A binder for this site had to satisfy several kinds of chemistry at once. The target, an HTH hxlR-type domain-containing protein from Acinetobacter, presented helical leucines beside lysines, and strands where aromatic, acidic and basic side chains lay close together. Covering the nonpolar patches meant finding room for the charges around them.

The target sequence: MSKNYQKLEDVIGCKWSVSVLLAVATGINRPGMLEKHIDGISTKVLSERLRKLTVYGLLDKHSFAEIPPRTEYTLTLLGKKLISIIQQIHELDANSTDIH

The starting binder, an antibody Fv: VH: EVKLHQSGAELVNPGASVKISCKAPGYDFTSNDLEWVKQRPGHGLEWIGEIAIKYGLTNYNEKFKDKATFTADTSSNTAYMQLSSLTSDDSAVYYCAKRGPSYWGQGTTVTVSS VL: DIELTQSPSSMYASLGERVTITCKASQDVYNQLNWFQQKPGKSPKTLIYHAKYLKDGVPSRFSGSGSGQDYSLIISSLEFEDMGIYYCLQSFLEPWTFGGGTKLELK

Binder residues carry H: or L: for the heavy or light chain, target residues have no prefix, and numbering is sequential along each chain. All structures and effects on binding were computed, not measured.

At the start, the heavy chain gathered around L77 and L78, the light chain covered F64 and its neighbors, and H:E50 and L:E94 both formed salt bridges with K80. Each round mutated the parent, the best design up to that point, and was compared with it.

Round 1 changed Y to L at position L:30, in CDR-L1, where the tyrosine had rested against loop residue G27. With leucine in the binder, predicted affinity fell sharply. The variant could not be placed reliably on the target. Glycine leaves its backbone exposed, and a flat ring may have covered it better than a branched side chain could.

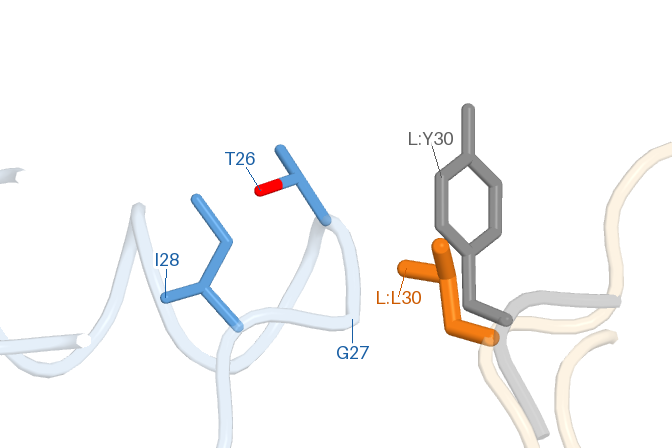
Y to L at position L:30, overlaid on the parent's pose near T26, G27 and I28, with the old side chain gray, the new one orange and target residues blue. Here and below, any dashes link polar atoms that lie close in one sampled model; the description keeps to bonds found in a majority of the models.

Round 2 changed D to H at position H:33, in CDR-H1. The aspartate had hydrogen-bonded to the backbone of L77. Following this mutation, the modelled complex was far less stable, and its geometry was uncertain. A compact carboxylate accepts hydrogen bonds well from backbone amides, a role that the bulkier, mostly neutral histidine probably could not fill.

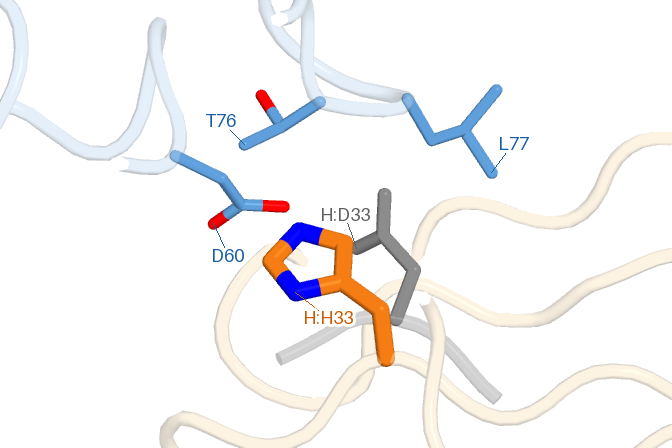
D to H at position H:33, overlaid on the parent's pose near D60, T76 and L77.

Round 3 combined G to N at position H:100, in CDR-H3, with Q to L at position L:32, in CDR-L1. Neither old residue had kept steady contact with the target. The pair made for a better predicted binder and became the parent. H:N100 grazed D60 and H62, while L:L32 packed against T74, whose methyl group plausibly suited leucine. Neither mutation was tested alone, so the credit could not be divided.

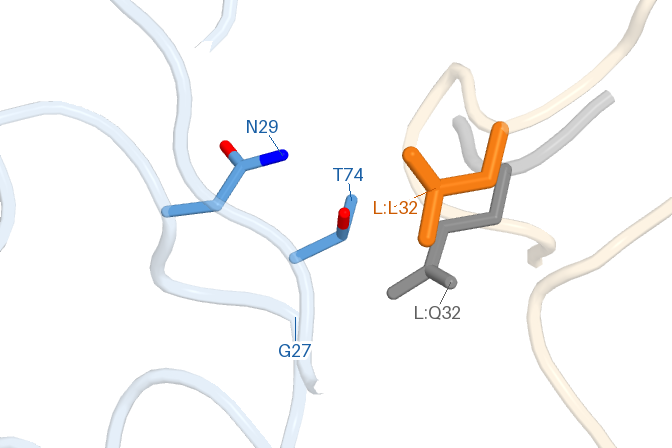
Q to L at position L:32, with G27, N29 and T74.

Round 4 changed Y to R at position L:53, in CDR-L2. The tyrosine had packed on F64 and R70 and hydrogen-bonded to E66 and R70. With arginine adopted, the binder was predicted to hold the target more loosely. L:R53 kept the F64 contact and formed salt bridges with E66 and E72, but its charge lay near R70. Repulsion and the loss of the ring probably outweighed the new pairings.

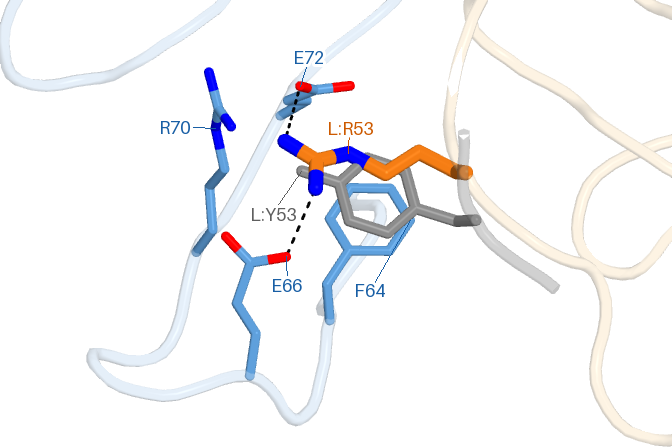
Y to R at position L:53, with F64, E66, R70 and E72.

Round 5 changed S to R at position H:102, a CDR-H3 residue with no consistent target contact. When arginine went in, computed affinity dropped steeply, and no dependable binding arrangement emerged. The contacts offered no explanation, though a long charged side chain might have disturbed the loop.

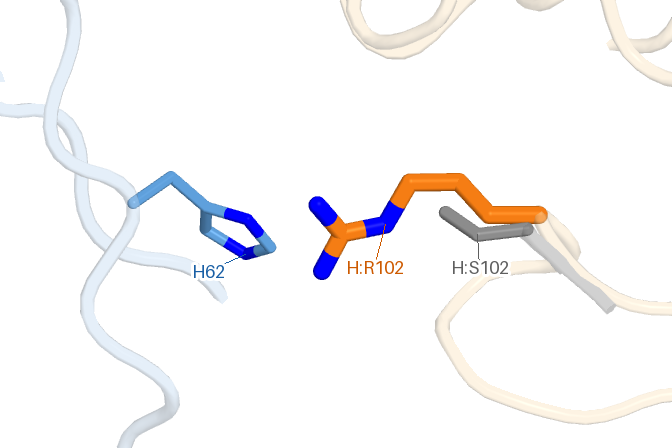
S to R at position H:102, overlaid on the parent's pose near H62.

Round 6 changed R to Y at position H:99, also in CDR-H3 and also without a steady partner on the target. Following the mutation, the complex was predicted to be much less stable, with no clear docking position. Again the contacts were silent; the arginine may have supported the antibody's own structure.

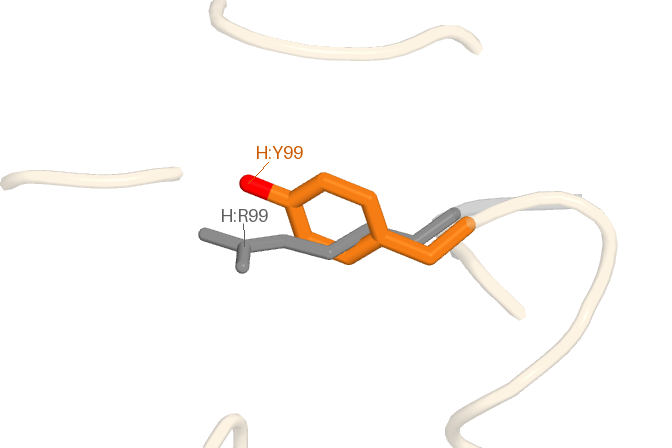
R to Y at position H:99, overlaid on the parent's pose, with no target residue close enough to draw.

Round 7 changed N to T at position H:59, in CDR-H2, where asparagine had packed against L77. Threonine made for a far worse predicted binder, whose placement was unresolved. Both residues are small and polar, but threonine branches next to the backbone and may have fitted poorly against the leucine.

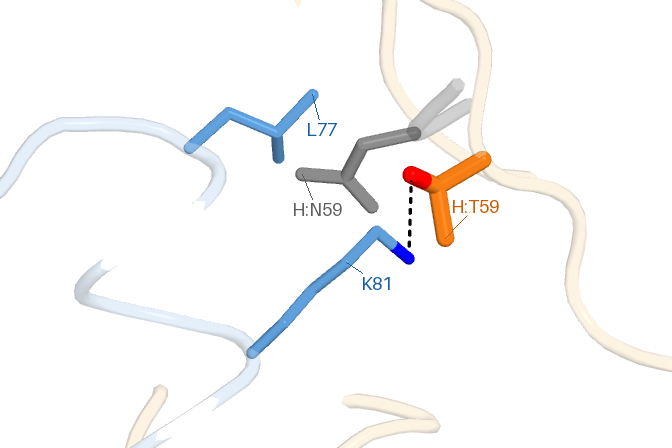
N to T at position H:59, with L77 and K81.

Round 8 changed N to T at position H:32, a CDR-H1 residue that had only brushed D60. The variant was expected to bind much more loosely, and it yielded no trustworthy complex. So faint a contact hardly explained the loss, which might instead have reflected a change in loop shape.

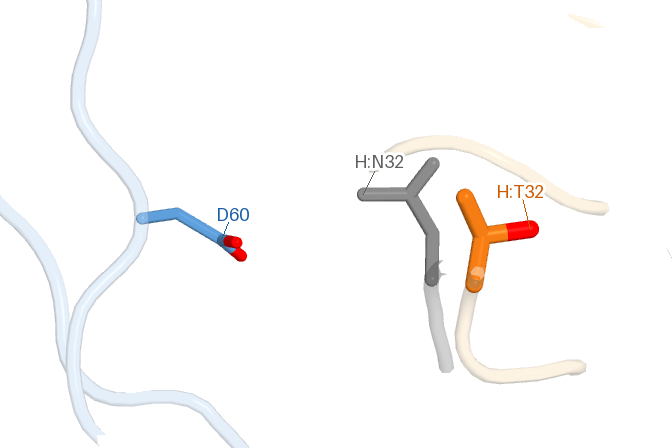
N to T at position H:32, with D60.

Round 9 combined S to R at position H:102 with Y to R at position L:53. The serine had no regular partner, whereas the tyrosine had engaged F64, E66 and R70. With both arginines in the binder, predicted affinity fell a long way. The binding geometry was undetermined, as with H:R102 alone, so two individually unfavorable mutations showed no sign of rescuing each other.

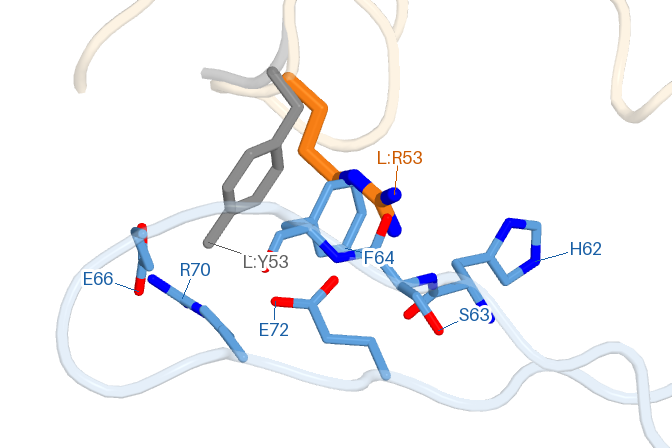
Y to R at position L:53, overlaid on the parent's pose near H62, F64, E66, R70 and E72.

Round 10 changed E to D at position L:94, in CDR-L3. The glutamate had packed against K80 and formed a salt bridge with it. Following this mutation, the modelled complex was far more stable, and the variant became the parent. L:D94 kept the salt bridge, so no new contact accounted for the gain. Being one methylene shorter, aspartate may have held the same charge in place with less strain or less loss of flexibility.

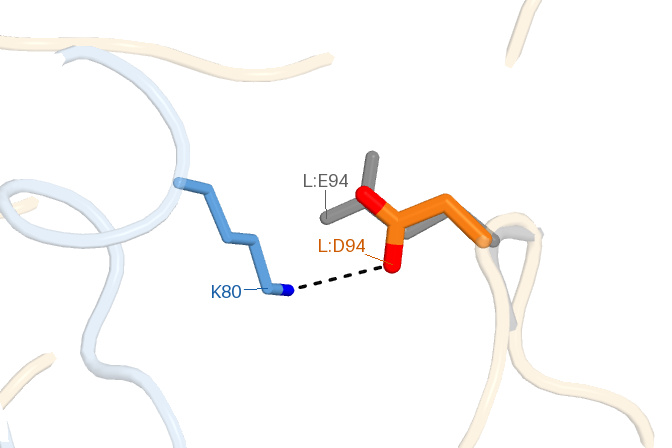
E to D at position L:94, with K80.

Round 11 combined L to K at position L:32 with D to E at position L:94. The leucine had packed on T74, and the aspartate had paired with K80. Together the mutations made for a much worse predicted binder. L:K32 only skimmed G27, N29 and T74, L:E94 retained the salt bridge, and L:F92 lost its packing on T26. Undoing the previous gain probably contributed, so the cost of lysine itself remained unknown.

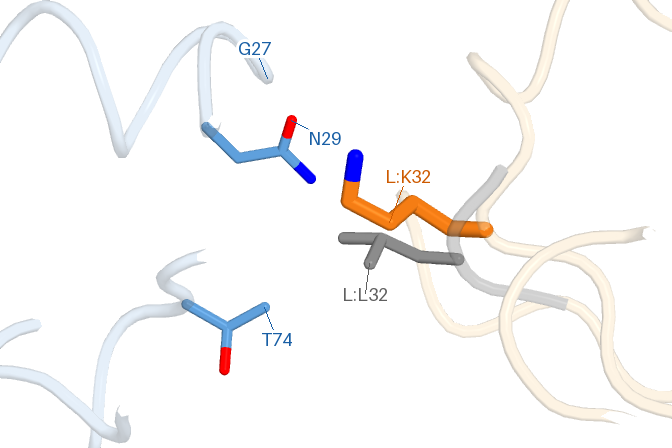
L to K at position L:32, with G27, N29 and T74.

Round 12 combined A to I at position H:52 with Y to R at position H:55, both in CDR-H2. The alanine had packed on L77 and the tyrosine on L78. Once both were adopted, computed binding was far looser, and the antibody found no convincing position. Isoleucine might have crowded L77, or arginine might have suited the leucine patch and nearby lysines poorly; the effects were not separable.

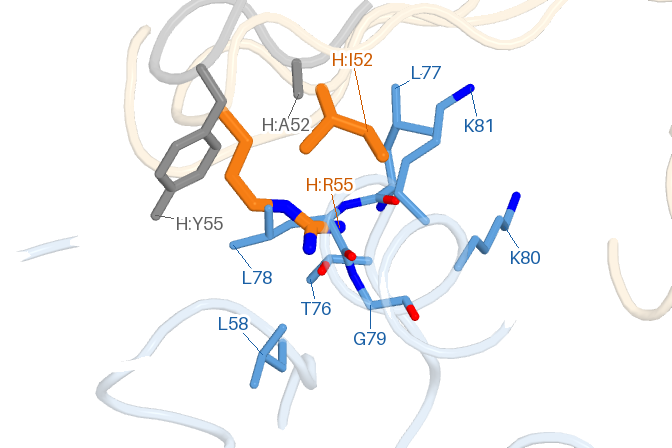
A to I at position H:52 and Y to R at position H:55, overlaid on the parent's pose near L77, L78, K80 and K81.

Round 13 returned to Y to R at position L:53, now in the parent carrying L:D94. The tyrosine had packed on F64, E66 and R70 and hydrogen-bonded to R70. With arginine in, predicted affinity fell. L:R53 again touched F64 and bridged to E66 and E72, but it sat near both R30 and R70, reinforcing the suspicion that this patch was too mixed in charge for a cation.

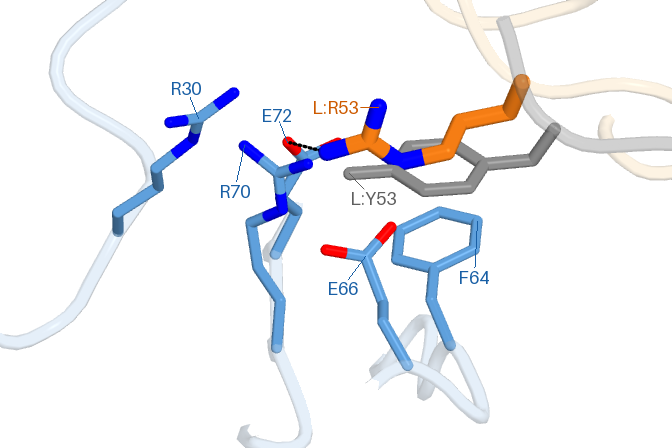
Y to R at position L:53, with R30, F64, E66, R70 and E72.

Round 14 changed F to Y at position L:92, in CDR-L3, where the ring had packed on T26. Following the mutation, the complex was predicted to be more stable, and this variant became the parent. L:Y92 preserved the packing and added a hydrogen bond to the T26 backbone, a likely source of the gain. Elsewhere, H:N100 packed on and hydrogen-bonded to D60, L:Y53 packed on E72, and L:K52 no longer lay near R70.

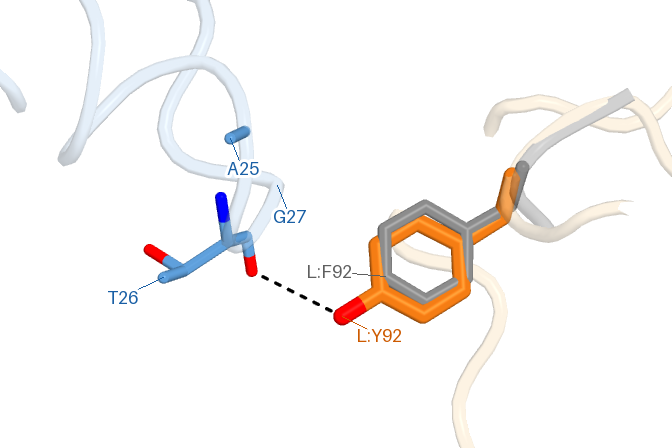
F to Y at position L:92, with A25, T26 and G27.

Round 15 combined Y to R at position L:53 with W to Y at position L:96, in CDR-L3. The tyrosine had packed on F64, E66, R70 and E72 and hydrogen-bonded to E72, while the tryptophan had just reached K80. The pair made for a far worse predicted binder. L:Y96 hydrogen-bonded to K80, and L:R53 touched F64 and bridged to E66 but remained near R70. H:N100 lost its packing on D60 and its hydrogen bond to the K61 backbone, while L:K52 was no longer close to R30. The drop exceeded those seen for L:R53 alone, hinting at a cost for L:Y96, though that mutation was never isolated.

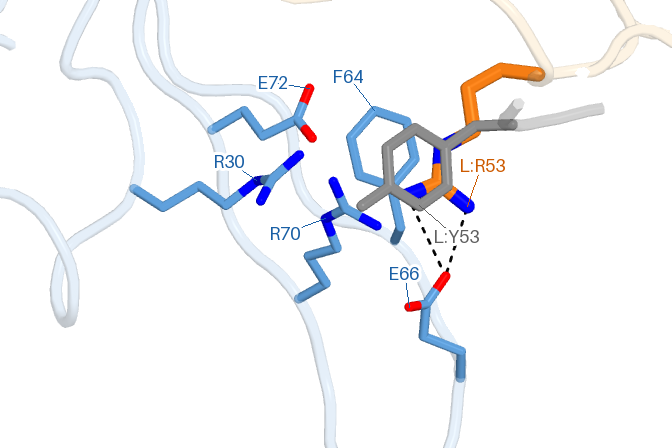
Y to R at position L:53, with R30, F64, E66, R70 and E72.

The best design was the round 14 variant, carrying H:N100, L:L32, L:Y92 and L:D94. Its modelled interface was confident, and its predicted binding was far better than that of the start.

Its sequence: VH: EVKLHQSGAELVNPGASVKISCKAPGYDFTSNDLEWVKQRPGHGLEWIGEIAIKYGLTNYNEKFKDKATFTADTSSNTAYMQLSSLTSDDSAVYYCAKRNPSYWGQGTTVTVSS VL: DIELTQSPSSMYASLGERVTITCKASQDVYNLLNWFQQKPGKSPKTLIYHAKYLKDGVPSRFSGSGSGQDYSLIISSLEFEDMGIYYCLQSYLDPWTFGGGTKLELK

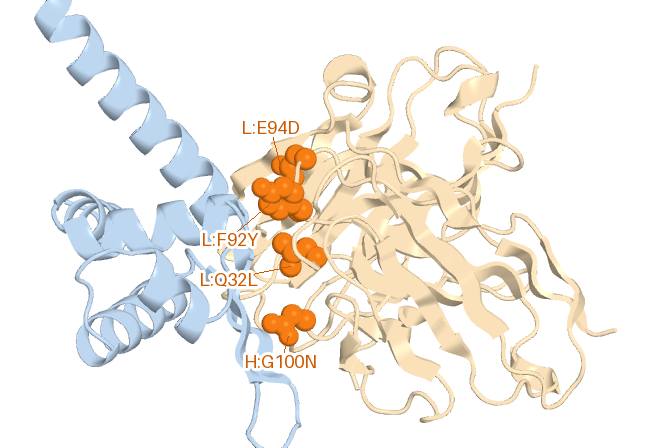
The whole final complex, with the target pale blue, the binder pale orange and side chains that differ from the start as orange spheres.

For this target, the predictions favored a close fit around L77 and L78, supplied by H:A52, H:Y55, H:L57 and H:N59, with aspartate at H:33 bonding to the backbone. They favored acids at K80, with H:E50 retained and the shorter aspartate preferred at L:94. Tyrosine suited L:30 over G27, L:53 across F64 and its charged neighbors, and L:92, where it both packed and hydrogen-bonded at T26. Leucine at L:32 against T74 and asparagine at H:100 beside D60 were favored as a pair.

The predictions argued against arginine at L:53, whatever salt bridges it offered, and against adding bulk and charge together at H:52 and H:55. They also urged caution at H:32, H:99 and H:102, where the residues had little direct contact with the target, yet every replacement tried was computed to be costly.